Substitutions in a minibinder against a Pacificibacter LprI domain protein

The target was a lysozyme inhibitor LprI N-terminal domain-containing protein from Pacificibacter, and the sequence used may represent just one domain.

Target sequence: MKRLVFIGVLALMPSTGFADDAVLPPQEQVETCLMSQAQSGGPSISCINEAQGSCIQFISDAPQAALLCFLDAQKVWTNYIGARMDFVLEKGGDDLAAVAGIEVKFDLLQNKLQCQRMSELTMLRAAPTEQTQITAARCDATANGLVFAKLVAQSENLK

Starting minibinder, 91 residues: MEELLEKALKIIRPYMRKGLSFSPEAKARIKEIAEKAGEDNVEELKEEMVKIAKEEGVTDEKGPIALGMILAIGKNPEAVEALIKEYEKES

A model of the two together, with the target as the first chain:
Amino acid sequence: MKRLVFIGVLALMPSTGFADDAVLPPQEQVETCLMSQAQSGGPSISCINEAQGSCIQFISDAPQAALLCFLDAQKVWTNYIGARMDFVLEKGGDDLAAVAGIEVKFDLLQNKLQCQRMSELTMLRAAPTEQTQITAARCDATANGLVFAKLVAQSENLK
Amino acid sequence: MEELLEKALKIIRPYMRKGLSFSPEAKARIKEIAEKAGEDNVEELKEEMVKIAKEEGVTDEKGPIALGMILAIGKNPEAVEALIKEYEKES
Repeated sequence: MKRLVFIGVLALMPSTGFADDAVLPPQEQVETCLMSQAQSGGPSISCINEAQGSCIQFISDAPQAALLCFLDAQKVWTNYIGARMDFVLEKGGDDLAAVAGIEVKFDLLQNKLQCQRMSELTMLRAAPTEQTQITAARCDATANGLVFAKLVAQSENLK
Repeated sequence: MEELLEKALKIIRPYMRKGLSFSPEAKARIKEIAEKAGEDNVEELKEEMVKIAKEEGVTDEKGPIALGMILAIGKNPEAVEALIKEYEKES
């Protein structure tokens, strides 16, 4: 076991290449932030905003880049949710994963509807602008990030 | 058109994630230069962006091209295409 673990771990280092293609920090870094905030009583949205800092920094200077960045961030959060759901299944078993999956699905739908409602209210008052599009994309990405944060919090006792 | 944006996005993602610590003044200069890029001038314009980056303490030669793509994306497809080709050349 000891000898195989050393050899196997070194040979599997290439699996970290996914992080190089993402606009967000690695999942483990975000989880560390979330757990630190939970321990200190701080809000989980701080970690989501920090993770999306790459996108936020370009809202004023490069609005099209910011828009694309938030659309990508939404996809990356979905991947992190999926990876965390796999962890819940592996460590928590079928029944826990089934309950968590139902809640994730409900949360994603509820948050998407809320972002759509806010976008519709904005468009009733003014024609959409580039900044309106960015705000909508940021809403969708942040919503997915908060679903991930909730899933992490609900599964933090699994090891 | 969508293909061009996907290609640019693959290149710029790591630079967006790292965050490019350029002053607002340097970003504005690089944006103006990058938006004028084309096949005939992109190598010269790269040299200008690299000089501005050195003034900001950045010695990476590919980072300024990527910042130019970020700042020009959605404005001038020809410029973005020229910057992609220059980025993909050996550094």

The site combined a target loop around D20–L24, acidic at one end and hydrophobic at the other, with a largely helical surface running from Q57 to D72. The binder's first helix presented L9, R13, M16 and R17 to it. K27 in the second helix paired with target D61, while I70 in the fourth helix and I73 in the following loop met target F58, Q64 and A65. All structures and effects on binding described here were computed, and none was measured. Each mutant was compared with the parent sequence, meaning the best design up to that point.

1. I73M replaced the binder loop residue that rested against target Q64 and A65. Predicted affinity fell. Methionine reached the same partners, so the contacts alone do not explain the loss, although a flexible chain may fill this spot less well than a branched one. I73 was kept.

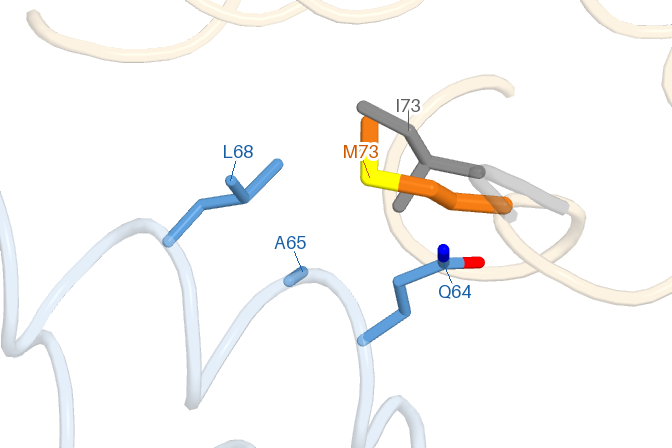
I73M beside target Q64, A65 and L68, with the old side chain in gray, the new one in orange and target residues in blue. Each close-up shows one of several predicted models, with close polar atoms joined by dashes; the text counts only contacts that most of the models share.

2. I70F put an aromatic ring in the binder's fourth helix, where isoleucine lay against target F58. Predicted affinity fell sharply, and the parent sequence stood. No reliable binding arrangement emerged, so there were no new contacts to read. The ring may have been too bulky for the space beside F58.

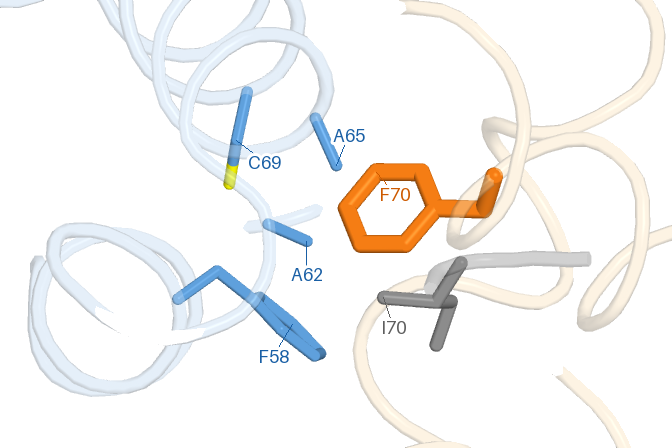
I70F with target F58, A62, A65 and C69.

3. I70V shortened the same F58-contacting side chain by one carbon. This too brought a large fall in predicted affinity and was discarded. The mutant could not be placed on the target with any certainty. With both a larger and a smaller residue disfavored, the position seemed to need a close match in shape as well as hydrophobicity.

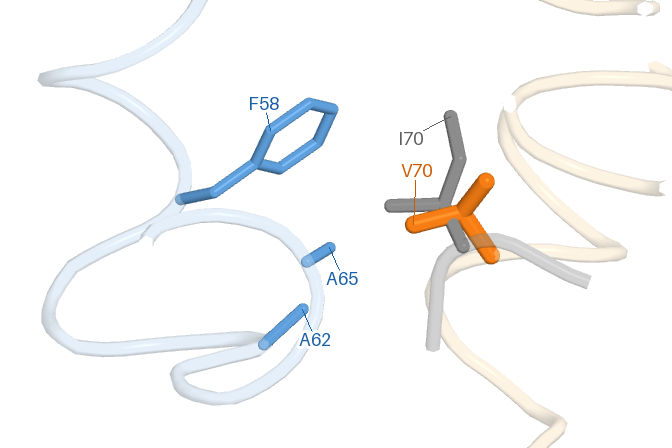
I70V near target F58, A62 and A65.

4. R17E reversed a charge in the binder's first helix. The arginine had formed a salt bridge with target D20, hydrogen-bonded to the A19 backbone and lain along A22, V23 and L24. Predicted affinity fell steeply, so R17 stayed. The complex had no well-defined geometry, plausibly because glutamate brought negative charge to an acidic loop while offering less reach along its hydrophobic part.

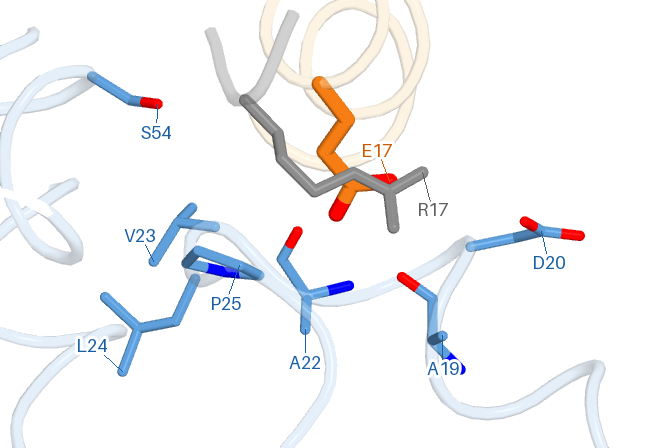
R17E laid onto the parent's pose, with target A19, D20 and A22–P25.

5. R17G removed that side chain altogether, and with it the group that paired with target D20. Predicted affinity fell, though less than with glutamate, and the substitution was dropped. Glycine only grazed target A22, V23 and S54. Leaving the space empty apparently cost less than putting an acid in it.

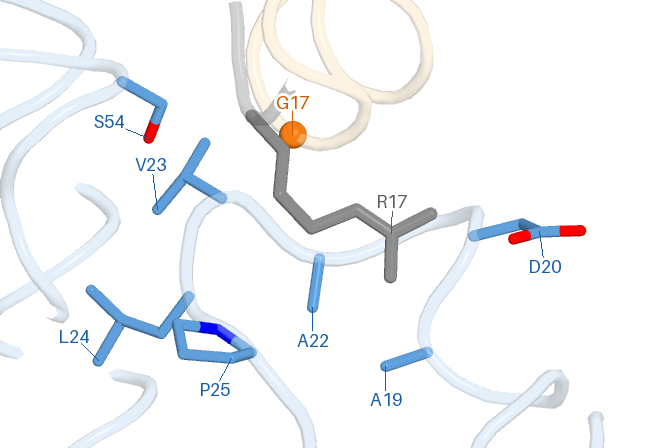
R17G with target D20, A22–P25 and S54.

6. R13N changed the arginine one helical turn earlier, which contacted target V23 and D72 and formed a salt bridge with the latter. Predicted affinity was essentially unchanged, and the parent sequence kept R13. Asparagine retained the V23 contact and hydrogen-bonded to both D72 and the D21 backbone. These neutral bonds seem to have compensated for the lost ion pair.

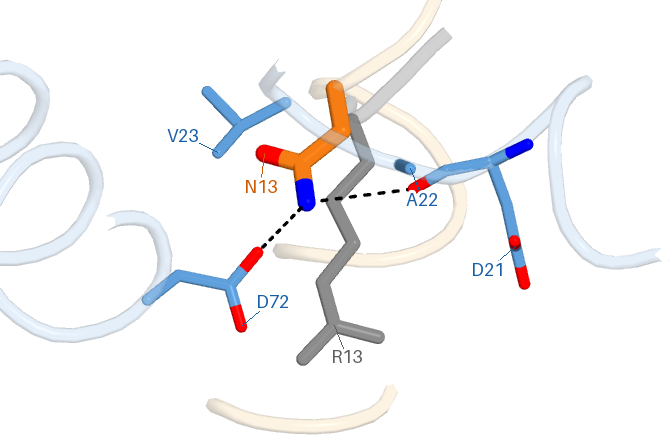
R13N among target D21, A22, V23 and D72.

7. L9F enlarged a first-helix residue of the binder that leaned on target L68. Predicted affinity rose, and this mutant became the parent sequence. The ring kept L68 and extended to C69 and D72, while binder R13 gained a hydrogen bond to the target D21 backbone and a contact with A22. The broader side chain probably covered more of the target helix, and the adjustment at R13 may also have helped.

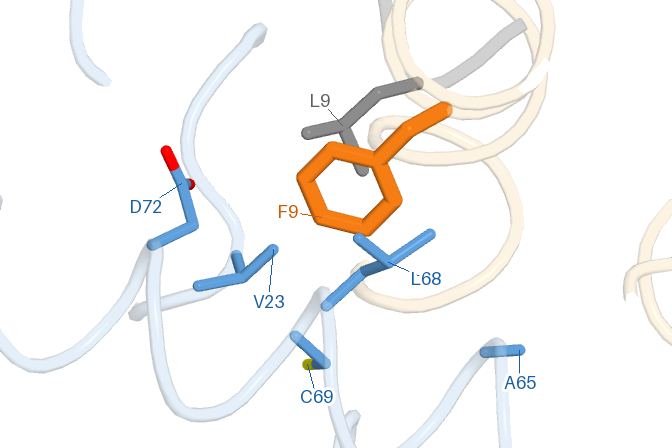
L9F with target V23, A65, L68, C69 and D72.

8. I70Y, made with F9 now in place, exchanged the isoleucine against target F58 for a ring bearing a hydroxyl. There was a large fall in predicted affinity, and I70 remained. As with phenylalanine, no dependable model of the complex resulted, consistent with a site sensitive to side-chain shape.

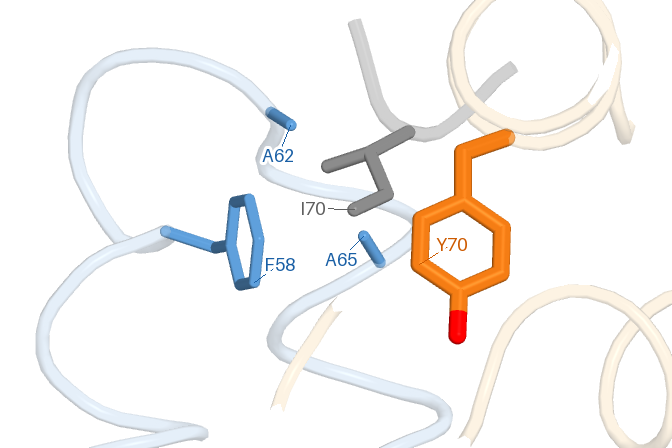
I70Y beside target F58, A62 and A65.

9. I70W brought the largest aromatic side chain to the same contact with target F58. Predicted affinity again fell heavily, leaving the parent sequence as it was. The binder's placement was uncertain here too. These mutants could not show whether isoleucine mattered for fitting F58, for supporting the binder's own fold, or both.

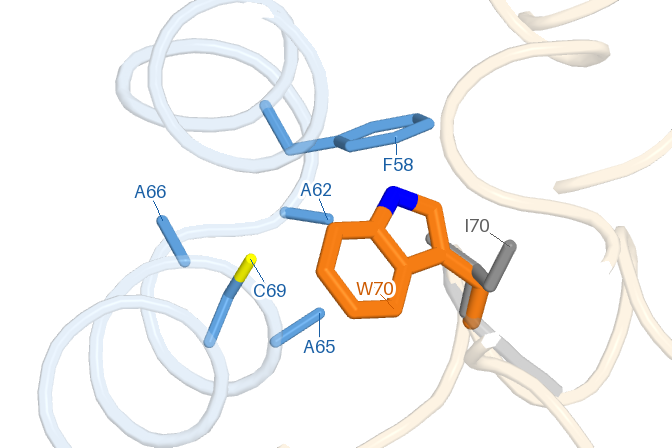
I70W laid onto the parent's pose, with target F58, A62, A65, A66 and C69.

10. P14D replaced a proline in the binder's first helix that only brushed target D20. The fall in predicted affinity was large, and proline was retained. Aspartate found no lasting partner and the binder shifted, costing M16 its backbone hydrogen bond to target Q57 and R17 its contacts with V23 and L24. Repulsion from D20 is one likely cause, and another is that proline shaped the helix carrying those neighbors.

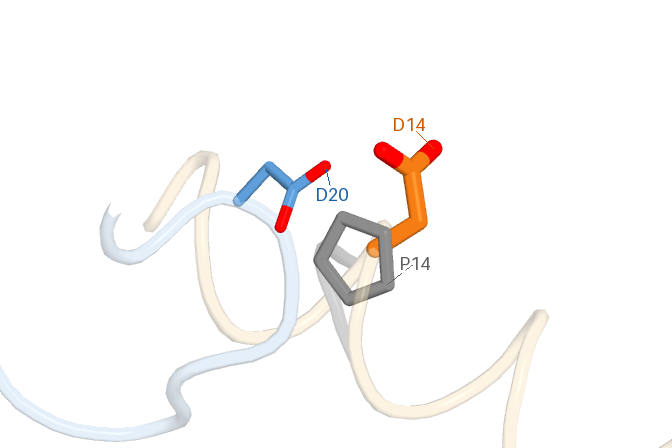
P14D near target D20.

11. R17I put a branched hydrophobic residue in place of the arginine, which in this parent paired with target D20, hydrogen-bonded to the A22 backbone and touched V23 and L24. Predicted affinity fell a long way, and the mutant was set aside. The binder moved, and isoleucine reached only A22 and V23. It was probably too short to follow the loop, and it could not replace the polar interactions.

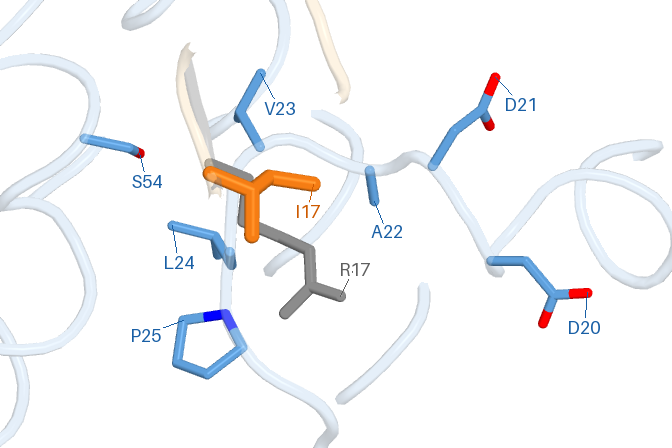
R17I with target D20–P25 and S54.

12. K31R altered a residue in the binder's second helix that made only glancing contact with target D61. Predicted affinity held about level, so K31 stayed. Arginine hydrogen-bonded to the D61 backbone, but such a bond at the rim, presumably competing with water, seems to have been worth little.

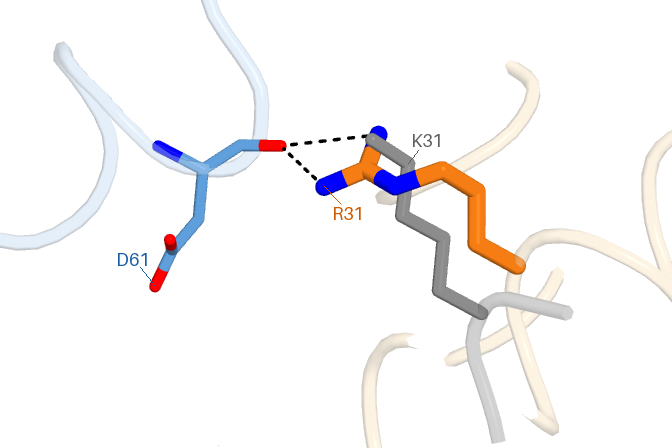
K31R beside target D61.

13. R17N substituted a short amide for the arginine spanning target D20 to L24. Predicted affinity fell markedly, and the substitution was not kept. Asparagine hydrogen-bonded to the backbone of A22 and L24 and touched L24 and P25, but the binder repositioned. Binder L5 gained target Q64 and L68, and M16 gained S54, whereas M16 lost its Q57 hydrogen bond and A65 contact, and I73 lost Q64. The new bonds to the loop apparently came at the expense of the fit elsewhere.

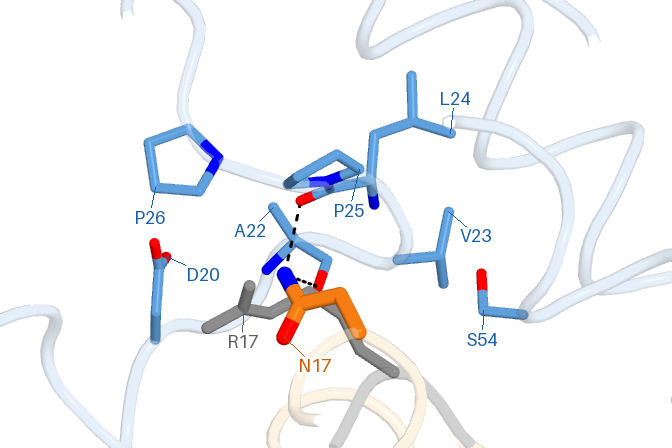
R17N with target D20, A22–P26 and S54.

14. R17L tried leucine in place of the arginine that bridged to target D20 and lay along V23 and L24. Predicted affinity fell, less severely than with isoleucine or asparagine, and R17 was retained. Leucine contacted V23, L24 and P25 without the polar bonds. It likely supplied only part of what arginine offered, a long hydrocarbon stem together with a positive tip suited to the acidic loop.

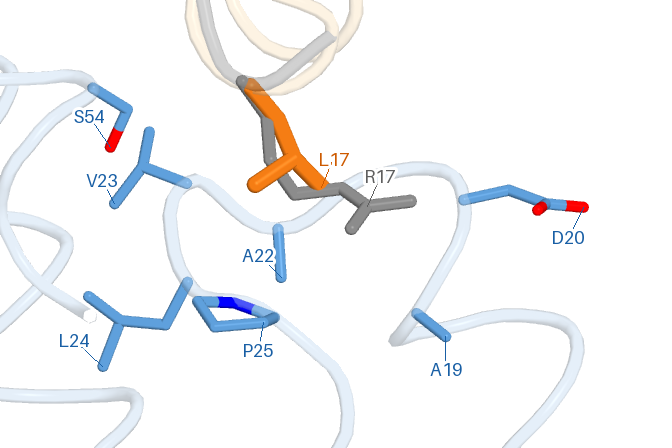
R17L with target A19, D20 and A22–P25.

15. G74A added a methyl group in the binder loop, where glycine just skimmed target Q64. Predicted affinity fell substantially, so glycine stayed. Alanine contacted Q64 and binder L67 gained target F58, but the adjacent I73 lost both Q64 and A65. The methyl may have held the loop away from the target or disfavored a backbone conformation open to glycine.

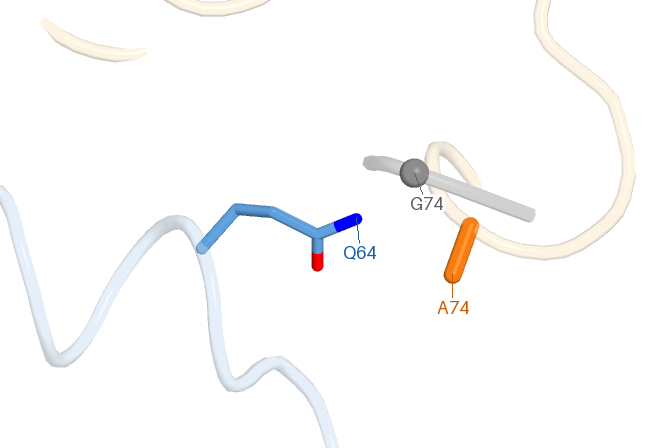
G74A near target Q64, with the old binder laid onto the new pose.

16. M16F changed the first-helix methionine that lay against target F58, A65 and C69 and hydrogen-bonded through the backbone with Q57. Predicted affinity rose sharply, making this the new parent sequence. Phenylalanine preserved all those interactions and added V23. Elsewhere, binder R17 gained target P25, L20 met Q57 and K27 hydrogen-bonded to Q57, while F9 gave up C69 and R13 gave up V23. The rigid ring probably filled the hydrophobic space between the target's loop and helices more completely, seating its neighbors differently.

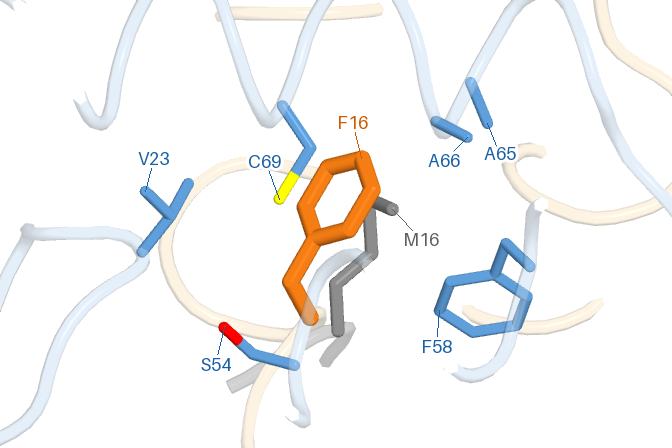
M16F among target V23, S54, F58, A65, A66 and C69.

The best design overall carried L9F and M16F. Its predicted affinity was far above that of the starting design, and its interface was modelled with confidence.

Final sequence: MEELLEKAFKIIRPYFRKGLSFSPEAKARIKEIAEKAGEDNVEELKEEMVKIAKEEGVTDEKGPIALGMILAIGKNPEAVEALIKEYEKES

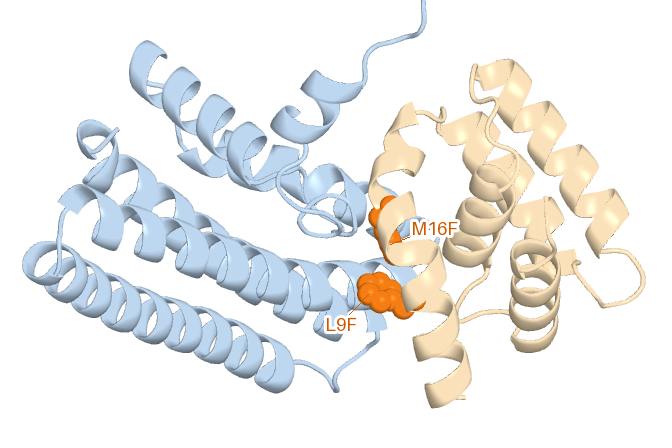
The final complex, with the target in pale blue, the binder in pale orange and the L9F and M16F side chains as orange spheres.

Against this target, the predictions favor aromatic side chains on the binder's first helix, with F16 among target V23, F58, A65 and C69, and F9 over L68 and D72. Target F58 is covered by binder L67, I70 and L71, and at position 70 isoleucine is strongly preferred to valine or the aromatics tried. The following loop is best left with I73 against target Q64 and A65, and glycine at 74.

Facing the target's loop, position 17 favors arginine over every alternative tried. Its final contacts were with V23, L24 and P25 rather than D20, so length and shape may count as much as charge. Position 13 accepts arginine or asparagine as a partner for target D72, and position 31 accepts lysine or arginine near D61. The predictions argue for keeping P14, avoiding acidic residues close to target D20, and distrusting new local contacts that pull binder residues 16 or 73 away from their partners.